How does a protein grip a surface where greasy side chains lie among acids and bases? It has to cover the hydrophobic ones without stranding a charge. That was the problem posed by the strands and loops of our target, an OB domain-containing protein, and the binder was a nanobody.

The target sequence was: MRAYLEGVHMNDRIFYKEKSLKEVDVEKDDRIKVLGTIVNLDYENSSFDIDDSSGRTTVIVKNSELMKGLKLGQFVRVFGRVVPYEGGFEIIADLIQDMNNLNKEILKEYLELKKSLKA

The starting nanobody was: QVQLQESGGGLVQAGGSLRLSCAVSGSLEDLDRVGWYRQAPGKQREFVASIFFTGLKKYRDSVKGRFTISRDNAKNTVYLQMNSLKPEDTAVYYCNAFDASWDPDDKNKRYWGQGTQVTVSS

Co-folded model of the target and the binder:
Amino acid sequence: MRAYLEGVHMNDRIFYKEKSLKEVDVEKDDRIKVLGTIVNLDYENSSFDIDDSSGRTTVIVKNSELMKGLKLGQFVRVFGRVVPYEGGFEIIADLIQDMNNLNKEILKEYLELKKSLKA
Amino acid sequence: QVQLQESGGGLVQAGGSLRLSCAVSGSLEDLDRVGWYRQAPGKQREFVASIFFTGLKKYRDSVKGRFTISRDNAKNTVYLQMNSLKPEDTAVYYCNAFDASWDPDDKNKRYWGQGTQVTVSS
């Protein structure tokens, strides 16, 4: 919804705390960012599960159009709100950042640099 | 200004069924998650079931296959169908709603109903 600009994220003054899923304190944490792998997609319910090796939880995506670009096994960063329930939590996503495309851009820049050194 | 009103509780024999209703004042479609918690005397409140605005449903393991949560947006009501009731299901059942604010300076909002008593006799 808001434009994403490279180098200008949702502010480093940080409305979102970086957490592993194991580190989330459902009583204190409200806005978090989590790196993980998509391990279950549910297009009908606009949700997926994220696994960061320390835990697994459900991410709910309010804008169902964002679900169309997601794939199993994709590496993502989720910025979202902690929704507590018994013994755990879910995340309502505000923003989903595709980390696989970032890896491709880094590789592309490396290959371009390698070309220029041969000239 | 969301108010939640539960109804449908009562006394039932083990193995019986009840359907709880949670009437929402305002627009149910504007709430991110509506669900049910329960509390037995001397115990902490525990999660039972929830339904997200997307239709995603979650259940406490001990009620899976026996309880079904559903919503009717036209009636602004969330239901909990409770089948195969057991004495350990005896509790006050509370409707709960959650609304995640998009404003980074604002907190998520949670709403609670007054509760409805469910008593399952052996």
């Amino acid at each position: 919804m808001r434009a994403y600009l490279e180098g200008v994220h949702m502010n480093d003054r940080i409305f979102y705390k970086e957490k592993s899923l194991k580190e989330v304190d459902v009583e204190k944490d409200d806005r978090i960012k989590v790196l993980g792998t998509i391990v279950n997609l549910d297009y009908e319910n606009s949700s997926f599960d994220i696994d960061d090796s320390s835990g697994r939880t459900t991410v709910i995506v309010k804008n169902s159009e964002l679900m169309k670009g997601l794939k199993l096994g994709q590496f993502v960063r989720v910025f979202g709100r902690v929704v507590p329930y018994e013994g755990g939590f879910e995340i309502i996503a505000d923003l989903i950042q595709d980390m696989n495309n970032l890896n491709k851009e880094i590789l592309k820049e490396y290959l371009e640099l390698k070309k220029s050194l041969k000239a | 200004q969301v108010q939640l009103q539960e109804s449908g509780g009562g006394l039932v024999q083990a193995g019986g069924s009840l359907r709880l209703s949670c009437a929402v004042s305002g627009s149910l479609e504007d709430l991110d998650r509506v669900g049910w918690y329960r509390q037995a005397p001397g115990k902490q409140r525990e999660f039972v079931a929830s339904i997200f605005f997307t239709g995603l449903k979650k259940y406490r393991d001990s009620v899976k296959g026996r309880f079904t949560i559903s919503r009717d947006n036209a009636k602004n009501t969330v239901y909990l169908q409770m089948n195969s009731l057991k004495p350990e299901d005896t509790a006050v059942y509370y409707c709960n709603a959650f609304d995640a604010s998009w404003d980074p300076d604002d907190k998520n909002k949670r709403y609670w109903g007054q509760g409805t008593q469910v008593t399952v006799s052996s």

All the structures and binding effects here came from a prediction model, and none from an experiment. Residues are numbered sequentially along each chain, without an antibody scheme. Mutations were always in the binder, and each mutant was compared with the baseline, the best design up to then.

We begin with Phe52→Trp/Trp102→Tyr. In CDR2, Phe52 lay against the target's Ile60 and Glu90, while in CDR3, Trp102 rested on its Asp94. Computed binding went up, and this became the baseline. Trp52 extended its reach to the target's Val83 and Ile92 and hydrogen-bonded to Glu90; Tyr102 moved to Ile92 and Lys62, hydrogen-bonding to the lysine. An indole offers both a broad face and an NH donor, which plausibly suited this mixed patch, though either mutation could have driven the gain.

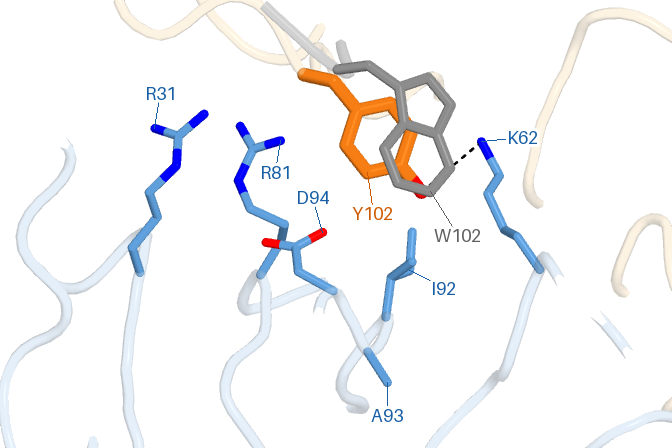
Trp102→Tyr near the target's Lys62, Ile92 and Asp94, with the old side chain gray, the new one orange and target residues blue. Throughout, dashed lines are the polar contacts of just the one model drawn; only those that persist from model to model count as bonds in the text.

Next came Phe53→Tyr/Gly55→Phe, both in CDR2. Phe53 leaned on the target's Ile60 and Lys62, and Gly55 just grazed its Asn45. Predicted affinity decreased sharply, and the baseline stayed. The model could not place this mutant reliably. Replacing glycine with a large ring may have strained the loop, but the tyrosine could also have been responsible.

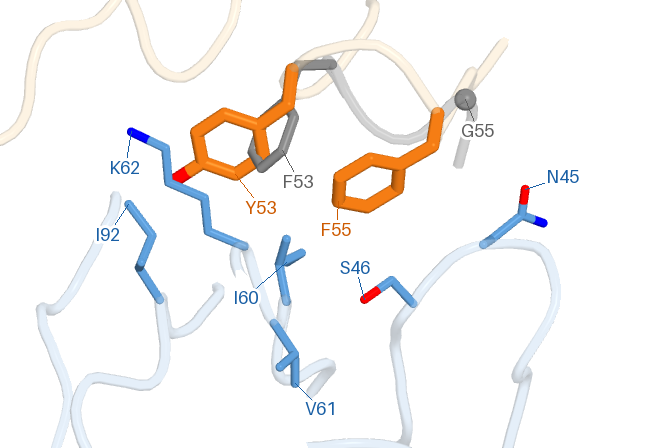
Phe53→Tyr/Gly55→Phe with the target's Asn45, Ile60 and Lys62.

Phe53→Glu put an acid in place of that same ring beside Ile60 and Lys62. It was predicted to be helpful and was carried forward. Glu53 only brushed Lys62, and the binder's Tyr102 let go of that lysine. A negative charge near Lys62 may have been favorable, but no salt bridge appeared, so the contacts left the gain unexplained.

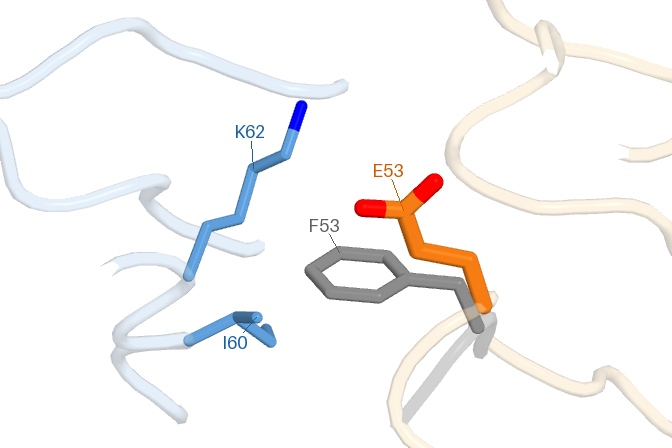
Phe53→Glu beside the target's Ile60 and Lys62.

Leu56→Ile rearranged a CDR2 side chain that sat against the target's Asn45 and Ile60. This mutant was expected to be a much weaker binder and was dropped. No dependable binding mode emerged. Isoleucine is as large as leucine but branches closer to the backbone, so shape probably mattered here.

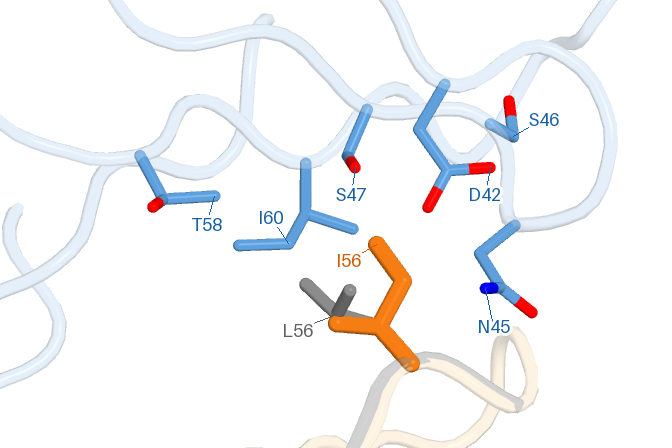
Leu56→Ile, laid onto the earlier design's pose, near the target's Asn45 and Ile60.

Ala100→Met lengthened a CDR3 residue that was only just within reach of the target's Arg81 and Ile92. Computed binding was essentially unchanged, so the baseline stood. Methionine did settle against both, and the binder's Asn108 gained a hydrogen bond to Arg81. However, its Asp32 left Ile92, and the backbone at positions 101 and 102 lost hydrogen bonds to the target's Arg31. Gains and losses seem to have cancelled.

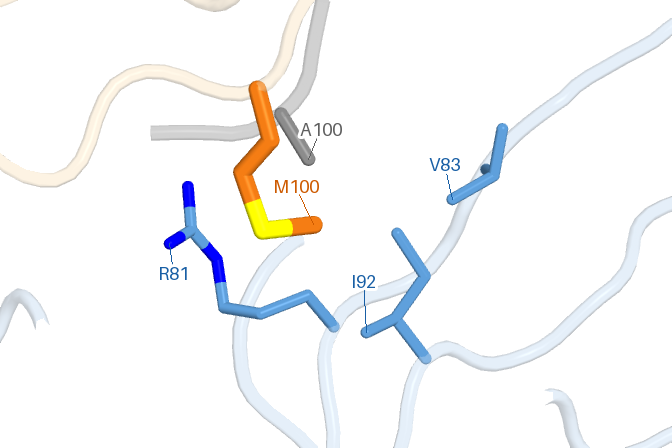
Ala100→Met with the target's Arg81, Val83 and Ile92.

Then there was Lys58→Arg/Ser101→Val. Lys58, in CDR2, lay along the target's Thr58, hydrogen-bonded to it and formed a salt bridge with Glu90. The backbone of Ser101, in CDR3, bonded to the target's Arg31 and Arg81. Predicted affinity decreased, and neither mutation was kept. These polar links all survived, but Arg58 no longer packed against Thr58. That loss might have been the cost, although valine's part could not be separated out.

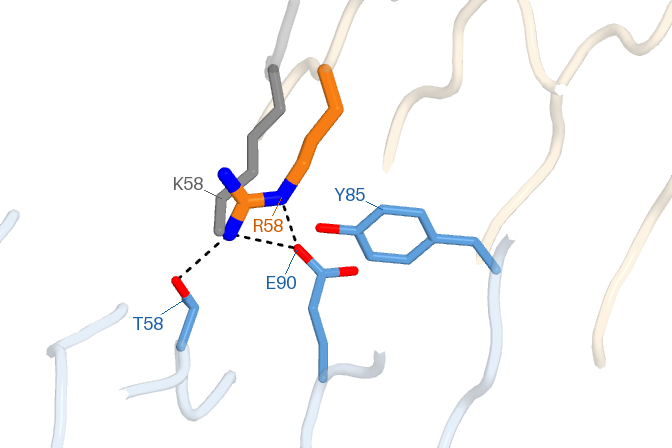
Lys58→Arg with the target's Thr58, Tyr85 and Glu90.

Leu56→Val/Ser101→Glu revisited the leucine on the target's Asn45 and Ile60 and the serine whose backbone held Arg31 and Arg81. The pair was predicted to be very damaging and was discarded. With no trustworthy complex, there were no new contacts to read. Valine branches early, as isoleucine does, which fitted the previous result at 56, but the glutamate may have contributed.

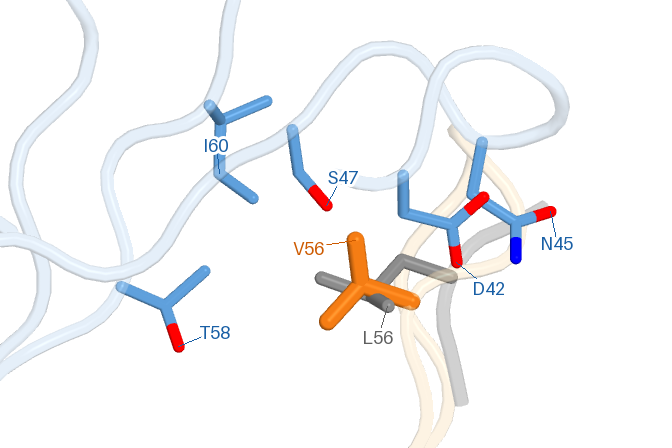
Leu56→Val near the target's Asn45, Thr58 and Ile60.

Trp52→Ile replaced the ring that spanned the target's Ile60, Val83 and Ile92 and bonded to Glu90. Computed binding went down steeply, so tryptophan stayed. The mutant's position on the target was uncertain. Hydrophobicity alone was apparently not enough: isoleucine lacks both the flat aromatic face and the donor.

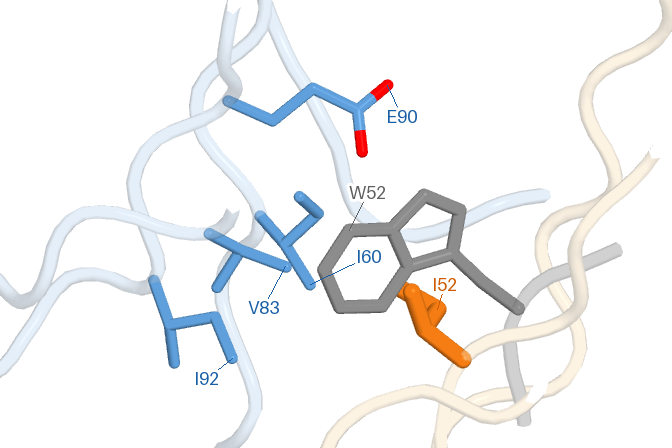
Trp52→Ile among the target's Ile60, Val83, Glu90 and Ile92.

In CDR1, Arg33→Gln neutralized a residue that made a salt bridge with the target's Glu90 and a hydrogen bond to the backbone of Pro84. This was predicted to be harmful and was not adopted. Gln33 managed a hydrogen bond to Glu90, and the binder's Arg110 took over at Pro84, but its framework Phe47 came off the target's Tyr85. A shorter, neutral amide was probably a poor substitute for the charge pair.

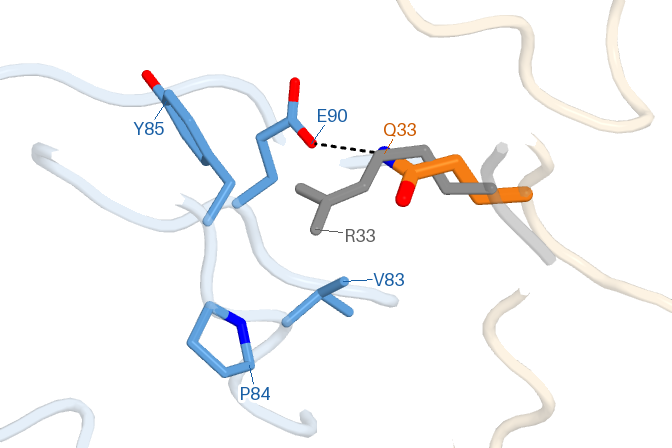
Arg33→Gln with the target's Pro84, Tyr85 and Glu90.

Ser101→Ala removed the hydroxyl from the residue whose backbone bonded to the target's Arg31 and Arg81. Predicted affinity increased, giving a new baseline. Ala101 kept the bond to Arg31 and lost the one to Arg81, so the contacts offered no clear explanation. Perhaps alanine better suited the loop's conformation.

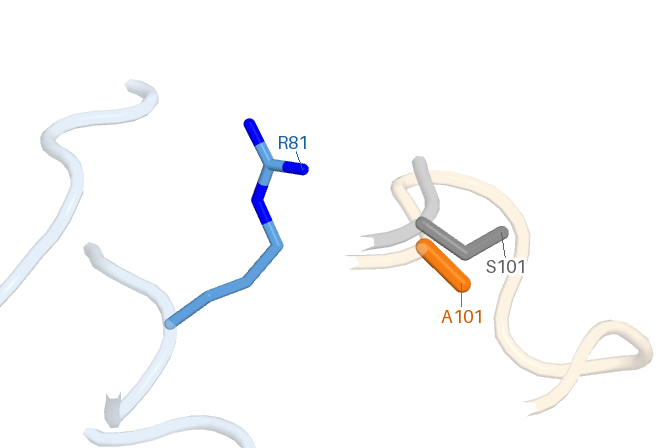
Ser101→Ala beside the target's Arg81.

Thr54→Val/Arg110→Glu combined mutations in CDR2 and CDR3. Thr54 touched the target's Ser46 and hydrogen-bonded to the backbone of Asn45, while Arg110 had only a glancing contact with its Pro84. The result was expected to be a stronger binder, and both were retained. Val54 gave up the hydrogen bond but nestled against Asn45, Ser46 and Ile60, and Glu110 had no stable partner. The binder's Leu56 left Ile60, and its Arg60 lost a salt bridge to the target's Glu86. Nonpolar packing at 54 may have outweighed those losses, though the charge reversal was never tested alone.

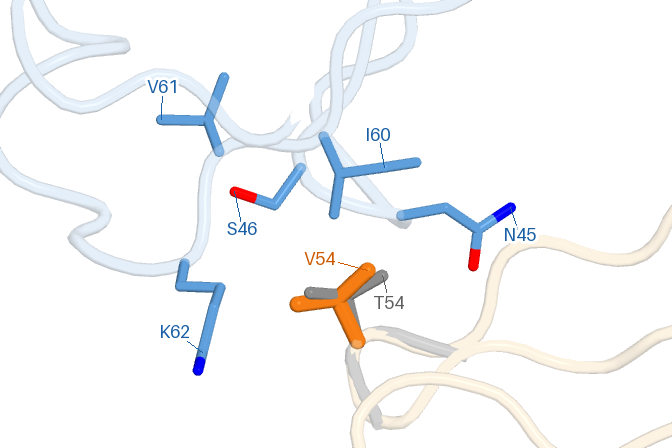
Thr54→Val with the target's Asn45, Ser46 and Ile60.

Phe98→Ser/Tyr102→Val exchanged two CDR3 rings for small side chains. Phe98 covered the target's Val83 and Pro84. Tyr102 by then lay against its Ile14, Arg81 and Asp94, with a backbone bond to Arg31. Computed binding fell a long way, and the baseline held. The prediction gave no convincing complex, likely because so much packing surface had gone, although one ring might have mattered more than the other.

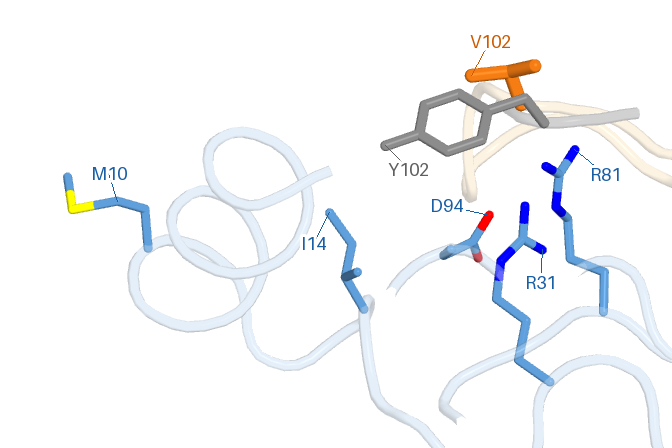
Tyr102→Val near the target's Ile14, Arg31, Arg81 and Asp94.

Val54→Tyr enlarged the residue seated on the target's Asn45, Ser46 and Ile60. Predicted affinity dropped heavily, so valine remained. Tyr54 turned instead to Lys62, lying against it and bonding to its backbone. Meanwhile the binder's Lys58 stopped packing on Thr58, and Tyr102 slipped off Ile14 and Asp94. The ring was probably too large for a spot that had accepted threonine and valine.

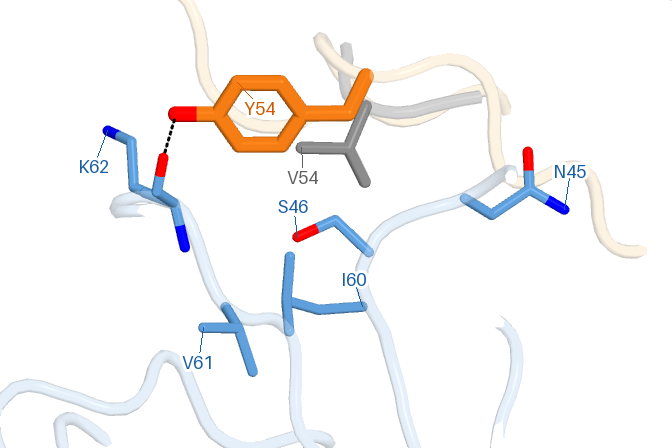
Val54→Tyr with the target's Asn45, Ser46, Ile60 and Lys62.

Asp32→Phe altered the CDR1 acid that paired with the target's Lys62 and touched Ile92. It was predicted to be strongly harmful and was set aside. No reliable arrangement was found. Phenylalanine might seem a natural neighbor for Ile92, but it could not make the salt bridge and may have crowded the site.

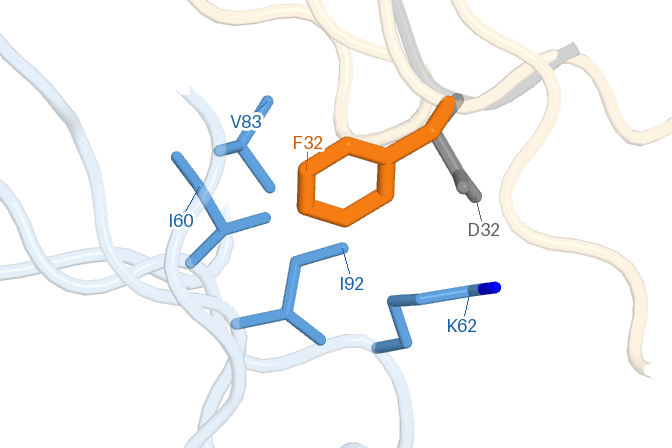
Asp32→Phe, laid onto the earlier design's pose, near the target's Lys62 and Ile92.

Asp32→Thr/Gly55→Ser put small hydroxyl-bearing residues in place of that partner of Lys62 and the glycine skimming the target's Asn45. Computed binding went far down, leaving the baseline as it was. Here too the model could not settle on a complex. Loss of the salt bridge would account for both results at 32, though losing glycine's flexibility may also have hurt.

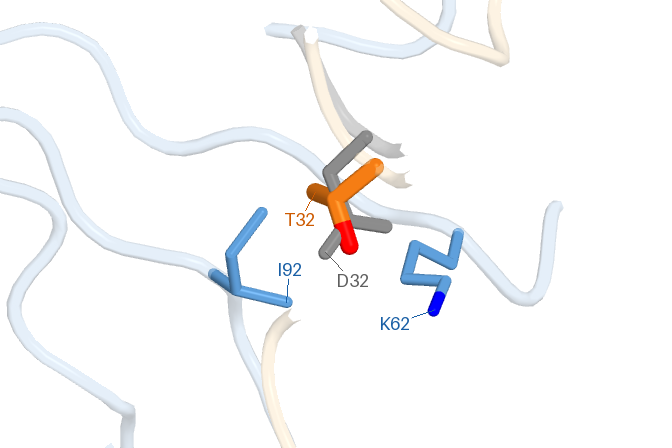
Asp32→Thr beside the target's Lys62 and Ile92.

The best design therefore carried Phe52→Trp/Phe53→Glu/Thr54→Val/Ser101→Ala/Trp102→Tyr/Arg110→Glu. It was expected to be a much stronger binder than the starting nanobody, and its interface was modelled with confidence.

Its sequence was: QVQLQESGGGLVQAGGSLRLSCAVSGSLEDLDRVGWYRQAPGKQREFVASIWEVGLKKYRDSVKGRFTISRDNAKNTVYLQMNSLKPEDTAVYYCNAFDAAYDPDDKNKEYWGQGTQVTVSS

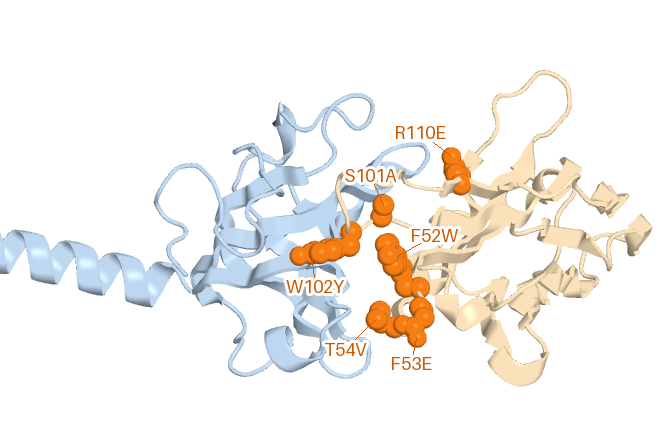
The whole final complex, with the target pale blue, the binder pale orange and the side chains that differ from the start as orange spheres.

So what did this target want? The predictions favored aromatic cover for its hydrophobic residues: binder Trp52 over Ile60, Val83 and Ile92, Phe98 on Val83 and Pro84, and Tyr102 along Ile14 and Arg81. Around those rings they favored complementary charges, with binder Asp32 facing Lys62 and Arg33 facing Glu90. The binder's Asp103 and Asp105 also paired with the target's Arg13, though neither was varied. Elsewhere in the binder, the preferred residues were a compact valine at 54, leucine at 56, glutamate over phenylalanine at 53 and alanine at 101, with weaker evidence for keeping Gly55 and Lys58. The predictions argued against trading those rings for small side chains, neutralizing 32 or 33, putting bulk at 54, or branching close to the backbone at 56.